Designing a minibinder against a bacterial isochorismatase-like domain-containing protein

The binder covers a patch of this isochorismatase-like protein made largely of loops, with short stretches of helix and strand. The patch offers nonpolar side chains, exposed backbone groups and charges of both signs.

Target sequence: MKEALIIIDVQNDYFEGGACELHNPRAAEARIAELISESRKLGRHIIYIRHINPDDESFFNEGTYGCEISDRIKPLPDDIVINKYCPNSFLGTELNDCLRNLGVEKLIVCGMMTHMCVDTTVRAAMDHGYDVTLVADACATMDLEINGEIIPAETVQKTYIASLAGIFATIV

Starting binder, 68 residues: GVAEWIGTTDDFRLYMRGQLILALFEEHRDDPALRERLARMVEKYAQEIKSPELRAYVLRQLAEEMAR

The two are predicted to dock like this:
């Protein structure tokens, strides 16, 4: 199988009660659960990316419940889980070696946050020569602010998806 | 004309995607397996371009790059 589902940072701090709750993260998570089920039926590779902040960060702090992958999409014992320490899932990780060893050529990407780790990873995947499909309704983000101006999460989502569309990823 | 066959958003995006992939060929001169995969990707995206003139241009760029 030449395809892999890449699940980016679906971790407890992004949900209710977490340190960095996103806009409608459970809706994206439900879509991710469907993608996981579909991928198992197709024999598609499944790779979880987990972001870890070693310390002094506001969320995903190493060793906390907030850093754990959400129970609703919990990896099976044999699923691949790759830890990362910056937005780019490839930088300083075993992800590219893992994908090459599996013979992967196409990535199906989902996860969080649309504007940060998803955006960074999709663009990096292009530089590594992967064919990328991004599942837009399986991604979640948050309000952004610049100079006192709030940019609503829905606008952030649309803008980042539009910037990737057709150039860096096929959008579905 | 170039302006004519770049006129749709989808064709423009596919053209740009092809340009980004073609740029990788030089960086990976010494990786034949990757270059073959990149070539298949460019061909795939070029076939999705609706403008025949733009599609032919992208495929000619690929042929030139593979000959290098």
């Amino acid at each position: 199988m030449k395809e892999a589902l890449i699940i980016i940072d679906v971790q407890n701090d992004y949900f209710e009660g977490g340190a960095c709750e996103l806009h409608n993260p459970r809706a994206a998570e439900a879509r991710i659960a469907e993608l996981i089920s579909e991928s198992r039926k197709l024999g598609r590779h499944i790779i979880y990316i987990r972001h870890i902040n070693p310390d002094d960060e506001s969320f995903f702090n190493e060793g906390t419940y907030g850093c754990e992958i959400s129970d609703r999409i919990k990896p099976l014992p044999d699923d691949i889980v790759i830890n990362k320490y910056c937005p780019n899932s490839f930088l300083g990780t075993e992800l590219n070696d893992c994908l090459r060893n599996l013979g992967v050529e196409k990535l199906i990407v989902c996860g969080m946050m649309t504007h940060m780790c998803v955006d960074t990873t999709v663009r990096a995947a292009m530089d590594h020569g992967y064919d990328v499909t991004l599942v837009a309704d399986a991604c979640a983000t948050m309000d952004l602010e610049i100079n006192g101006e709030i940019i609503p999460a829905e606008t952030v989502q649309k803008t980042y998806i539009a910037s990737l569309a057709g150039i860096f990823a096929t959008i579905v | 004309g170039v302006a004519e066959w770049i006129g749709t958003t989808d064709d423009f995006r596919l053209y740009m995607r092809g340009q980004l992939i073609l740029a990788l060929f030089e960086e990976h001169r010494d990786d034949p397996a990757l270059r073959e995969r990149l070539a298949r990707m460019v061909e795939k995206y070029a076939q999705e371009i609706k403008s025949p003139e733009l599609r032919a241009y992208v495929l000619r760029q690929l042929a030139e790059e593979m000959a290098r």

Binder helix 1 lies against target M126, D127 and the loop from A165 to A169. Helix 2 covers target H128 to D131 and reaches target E105, while the loop between the helices meets target R100. All structures here are predictions, and the outcomes are computed from their interfaces rather than measured. Each trial makes substitutions in the parent, meaning the best binder so far, and is compared with it.

1. What does L14F+R40L+Y45F do? Result: The variant ranks far lower. In the parent, L14 only grazes target G166, R40 forms a salt bridge with target E105 while lying near target K2, and Y45 hydrogen-bonds to target D131. Leucine and phenylalanine cannot make those polar bonds, which may explain the drop, but the variant has no reliable pose and no substitution is tested alone.

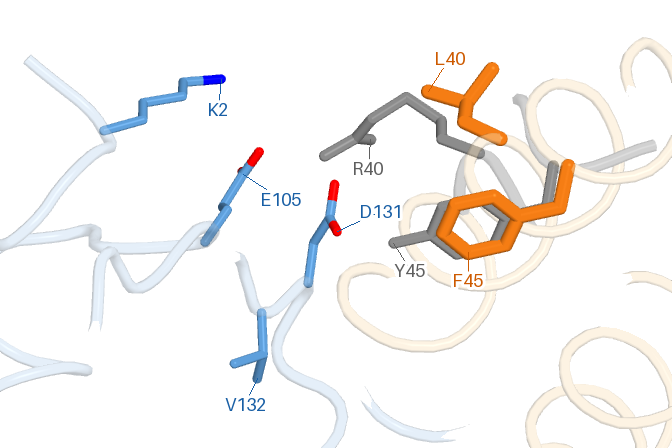
R40L and Y45F near target K2, E105, D131 and V132, with old side chains gray, new ones orange and target residues blue. Dashes in these pictures mark polar contacts in a single prediction; only those that persist from model to model count as bonds in the text.

2. How does G18L, in helix 1, fare? Result: It ranks far higher and becomes the parent. Neither residue makes steady contact with the target. Elsewhere, Y45 gains packing against target D131 and M41 loses it against target G129. These shifts hardly explain so large a gain; leucine may stabilize the helix better than flexible glycine does.

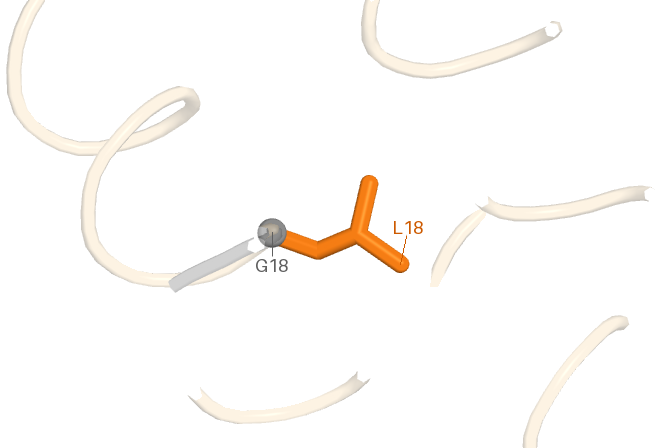
G18L, with no target residue close enough to draw.

3. What follows from R17H+D31Y+L38F? Result: The design ranks far worse. The parent's R17, in helix 1, forms a salt bridge with target D131, hydrogen-bonds to target T170 and the V132 backbone, and lies against target G166, I167 and A169. Binder D31 pairs with target R100, and L38 just brushes target G129. Removing two charged partners is a plausible cause, though the variant cannot be placed with confidence.

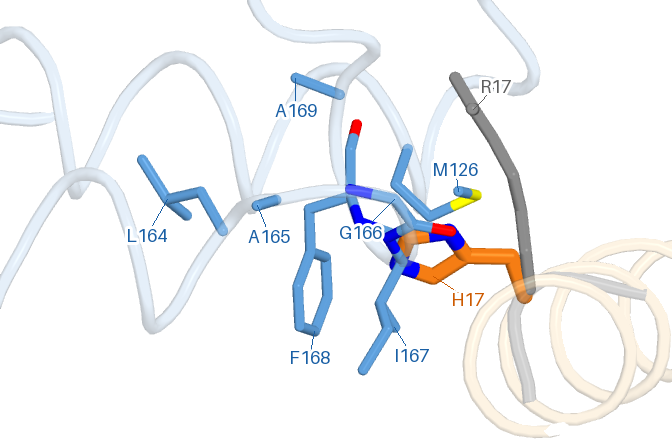
R17H laid onto the parent's pose, with target M126 and L164 to A169.

4. What happens with R13Q, in helix 1? Result: It ranks lower. Glutamine keeps the hydrogen bond to the target A165 backbone and the packing against target G166 and I167, but no longer packs against A165. Binder R37 also comes near the like charge of target R100. The longer arginine seems to cover this loop more fully.

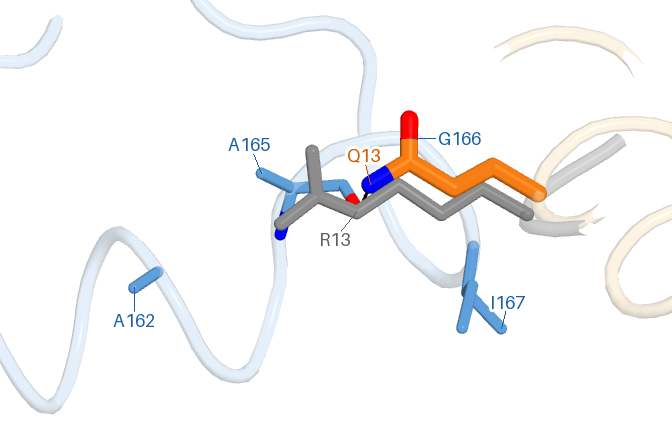
R13Q beside target A162, A165, G166 and I167.

5. How does R17K compare with the parent? Result: Lysine ranks worse. It rests against target M126 and I167, without arginine's salt bridge to target D131 or hydrogen bonds to target V132 and T170. Positive charge alone appears insufficient, probably because arginine's broad guanidinium group can reach several partners at once.

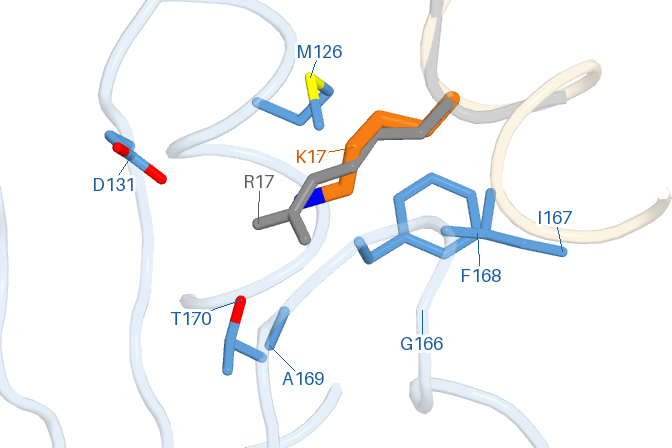
R17K among target M126, D131, I167 and T170.

6. What comes of R17V+D31Q+L34D? Result: This combination ranks far lower. No dependable pose emerges. Valine cannot reproduce the polar network of R17, glutamine lacks the charge that pairs with target R100, and aspartate puts a charge where L34 lightly touches target H128. Any of these could contribute.

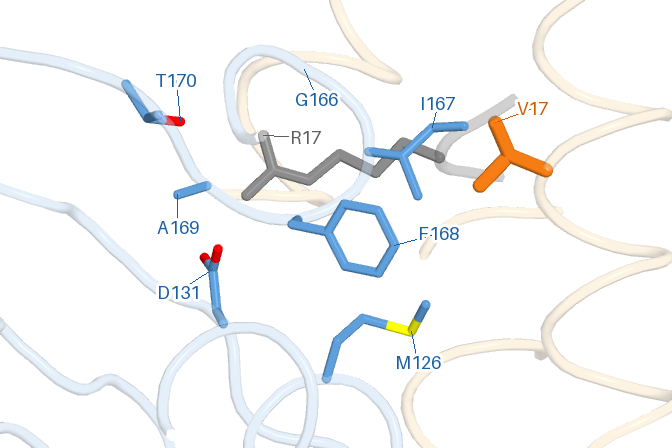
R17V with target M126, D131 and G166 to T170.

7. What is the effect of L20N, in helix 1? Result: The variant ranks worse. Leucine sits against target M126 and F168, whereas asparagine keeps only the M126 contact. A polar amide is probably a poorer match for these two nonpolar side chains.

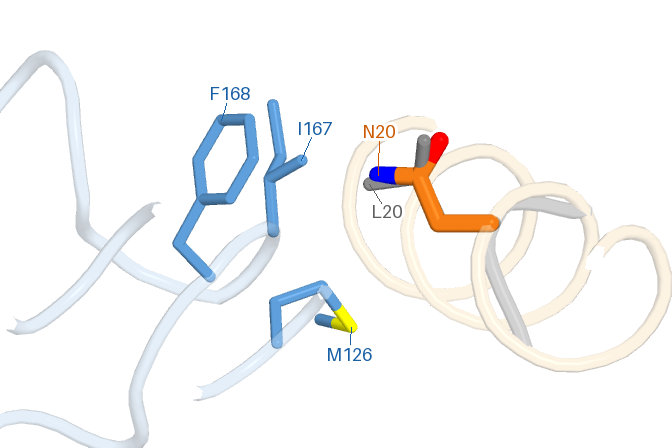
L20N facing target M126, I167 and F168.

8. Where does Y45H, in helix 2, place the design? Result: It ranks lower than the parent. Histidine still hydrogen-bonds to target D131 but loses tyrosine's packing against it, and binder R37 approaches the like-charged target R100. The larger ring may be useful because it supplies packing along with the bond.

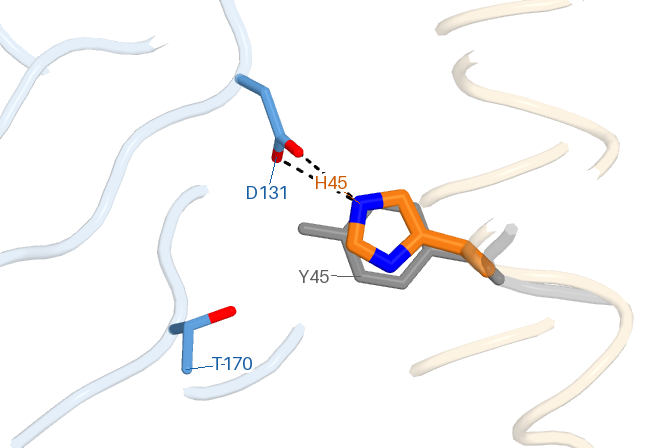
Y45H next to target D131 and T170.

9. How does G7N+H28Y+D31E fare? Result: It ranks better, and all three substitutions carry forward. In helix 1, Y28 hydrogen-bonds to the backbone of target D127, a residue that histidine scarcely reaches. E31 keeps the salt bridge with target R100, loop position 7 has no steady target contact before or after, and binder I21 gains packing against target M126. The new contacts plausibly help, but the credit cannot be assigned to one substitution.

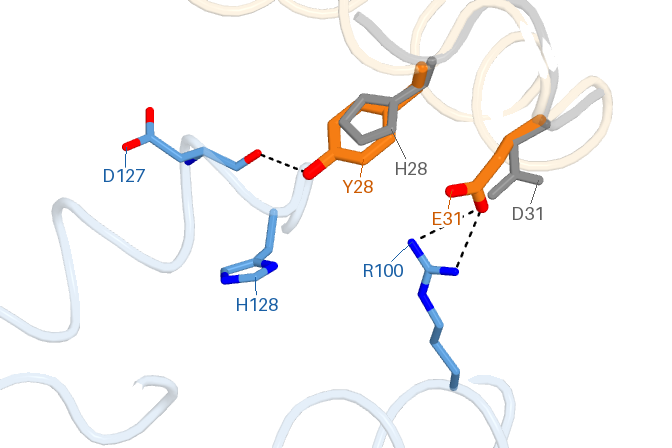
H28Y and D31E near target R100, D127 and H128.

10. What does Q47G, in helix 2, do? Result: The design ranks about the same, so the parent stays. Neither residue has a lasting contact with the target, which is consistent with a tolerant position.

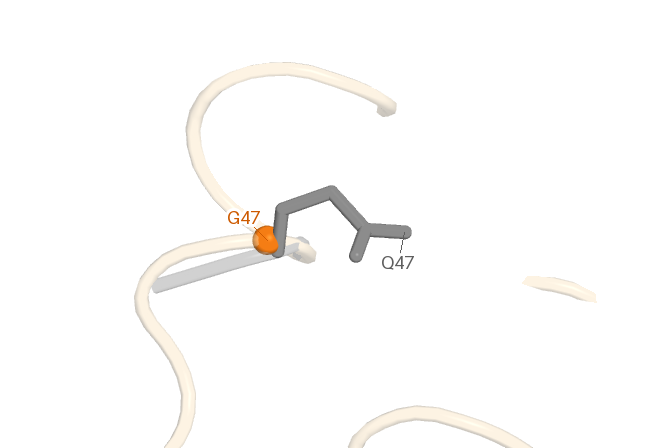
Q47G, with no target residue near enough to show.

11. What happens with R13Y+L24E+Y45R? Result: The variant ranks far worse. In the parent, R13 holds the target loop at A165 to I167, L24 packs against target D127, and Y45 bonds to target D131. Glutamate at 24 could be repelled by the acidic D127, but with three substitutions and no trustworthy pose, that remains a guess.

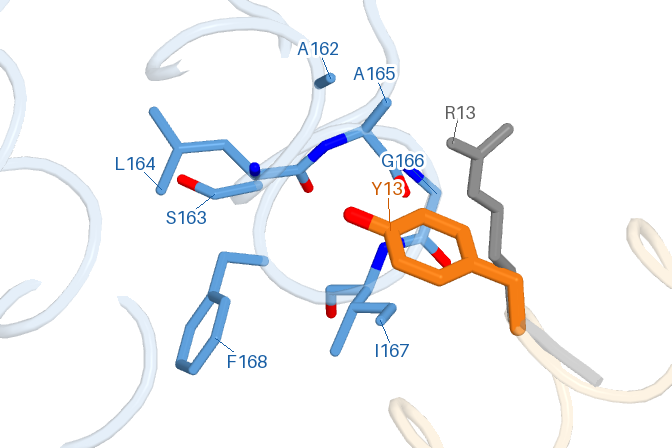
R13Y laid onto the parent's pose, beside target A162 to F168.

12. How does I21M+E31P+M41Y compare? Result: It ranks far lower. The parent's I21 touches target M126, E31 pairs with target R100, and M41 lies against target Y130 and D131. Proline removes a charge and restricts the loop, while tyrosine may crowd the interface at helix 2. The variant's placement is too uncertain to check either idea.

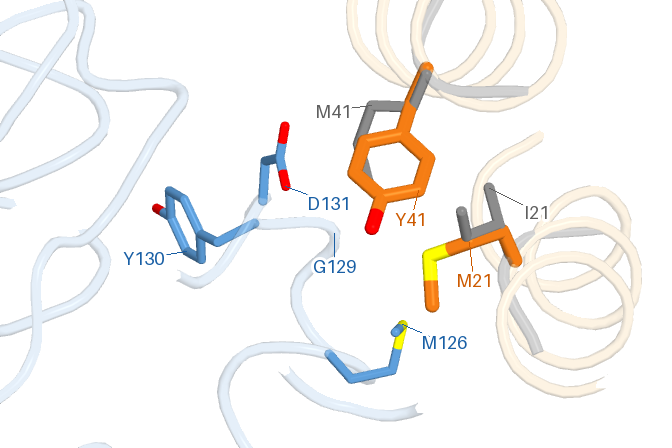
M41Y and I21M laid onto the parent's pose, with target M126, G129, Y130 and D131.

13. What is the effect of L24I, in helix 1? Result: Isoleucine ranks lower. Both isomers pack against target D127, but binder Y28 loses its hydrogen bond to that residue's backbone. Branching closer to the main chain may shift the local fit enough to disturb a neighbor one helical turn away.

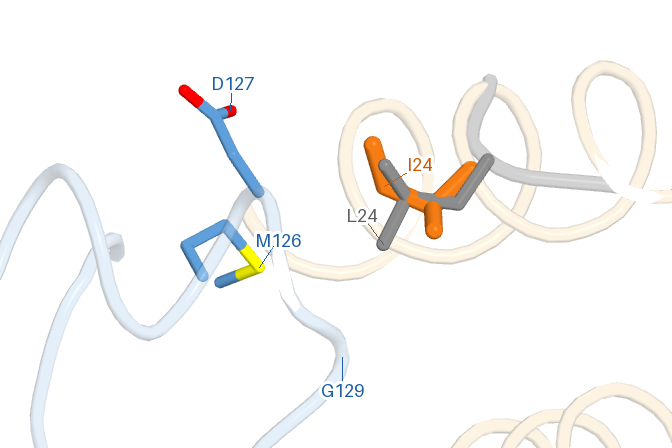
L24I beside target M126, D127 and G129.

14. What follows from L24R+Y28H+E31D? Result: The design ranks worse. R24 packs against target D127 without forming a salt bridge, H28 gives up the backbone hydrogen bond there, and D31 still pairs with target R100. Binder R37 gains a bond to the target H128 backbone. Losing the Y28 bond fits trial 13 as an explanation, although arginine may have its own cost.

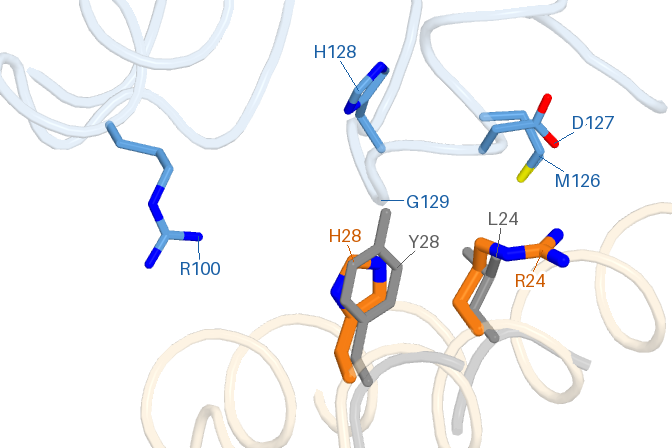
L24R and Y28H with target R100 and M126 to G129.

15. Where does L24Q+R40K+K44E place the design? Result: It ranks far lower. Q24 still packs against target D127, but helix 2 loses two salt bridges, from position 40 to target E105 and from position 44 to target D131. Binder I21 also loses its packing against target M126. The missing charge pairs probably matter, and glutamate may be repelled by D131, though the effects are not separated.

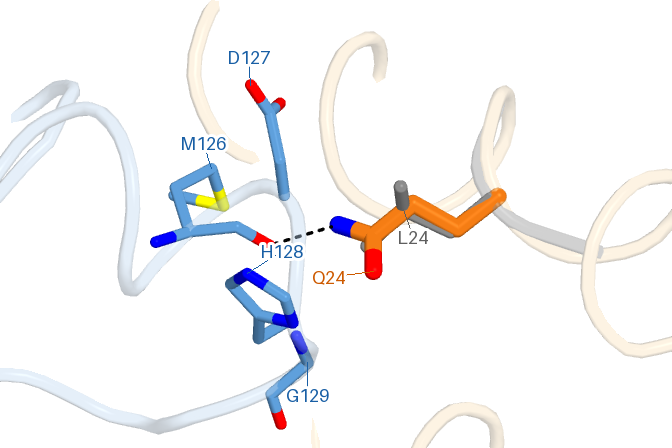
L24Q near target M126, D127, H128 and G129.

16. What comes of T9L+Q47G+K50A? Result: This variant ranks higher and becomes the parent. The positions lie in helix 1, helix 2 and a loop, respectively, and none steadily touches the target before or after, so contacts do not explain the gain. Q47G alone makes little difference in trial 10, suggesting that the other two, or the combination, act through the binder's own fold.

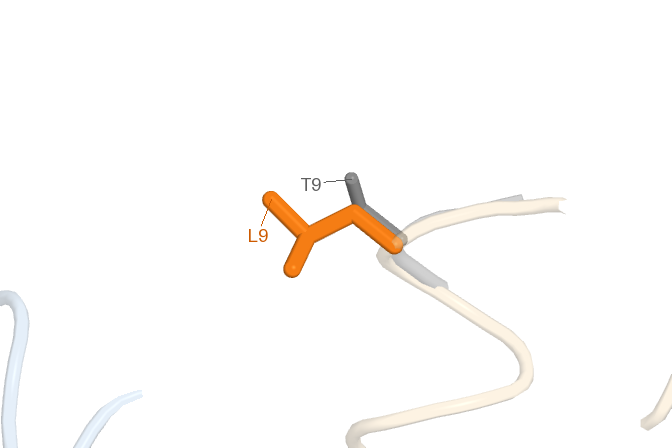
T9L, with no target residue within drawing range.

17. How does R17Y+L24R+Y28S fare? Result: The combination ranks far worse. It replaces the arginine that bonds to target D131, V132 and T170, along with both residues that meet target D127. Tyrosine lacks arginine's charge and serine has much less reach than Y28, so several contacts are probably lost, but there is no reliable pose to inspect.

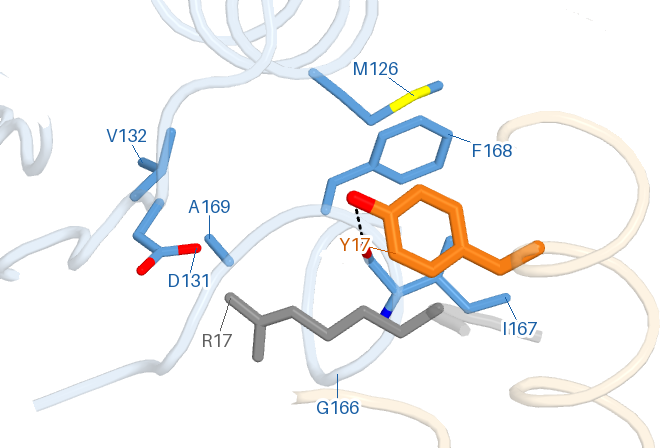
R17Y among target M126, D131, V132 and G166 to A169.

18. What does R13S+I21W+E31W do? Result: It ranks far lower. Serine offers less surface than R13 to the target loop at A165 to I167, tryptophan may be too bulky where I21 meets target M126, and W31 cannot form a salt bridge with target R100. These are inferences from the parent, since the variant's position on the target is unresolved.

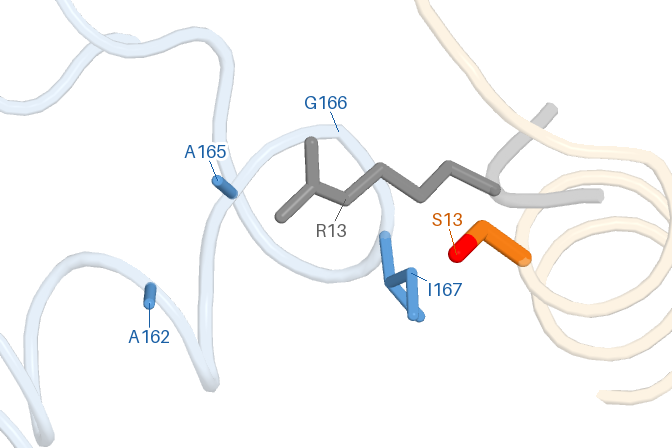
R13S laid onto the parent's pose, with target A162, A165, G166 and I167.

The best design overall comes from trial 16 and carries G7N+T9L+G18L+H28Y+D31E+Q47G+K50A. It ranks far higher than the start, and its interface is predicted with confidence.

Final binder: GVAEWINTLDDFRLYMRLQLILALFEEYRDEPALRERLARMVEKYAGEIASPELRAYVLRQLAEEMAR

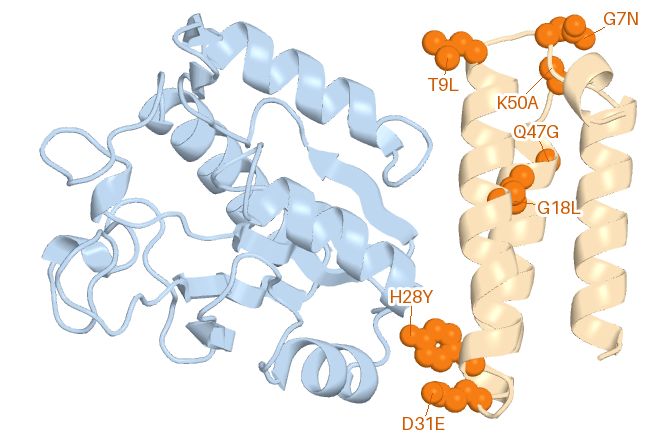
The final complex, with the target pale blue, the binder pale orange and side chains that differ from the start as orange spheres.

Against this target, the predictions favor a first helix that combines polar anchors with nonpolar packing. Arginine at 17 links target D131, V132 and T170, and arginine at 13 covers the target loop at A165. Leucine at 20 suits target M126 and F168, with isoleucine at 21 alongside, while leucine at 24 and tyrosine at 28 meet target D127.

Beyond that helix, the favored designs complement the target's charges: an acid at 31 for target R100, arginine at 40 for target E105, and lysine at 44 for target D131, although these positions are tested only in combinations. Tyrosine at 45 adds both a hydrogen bond and packing at target D131. Positions without steady target contact also deserve attention, as leucine in place of glycine at 18 shows.

The predictions argue against a small polar residue at 20 and against replacing several of these anchors at once. Even the conservative-looking R13Q, R17K, L24I and Y45H rank lower, which suggests that this surface selects for side-chain reach and shape as well as general chemistry.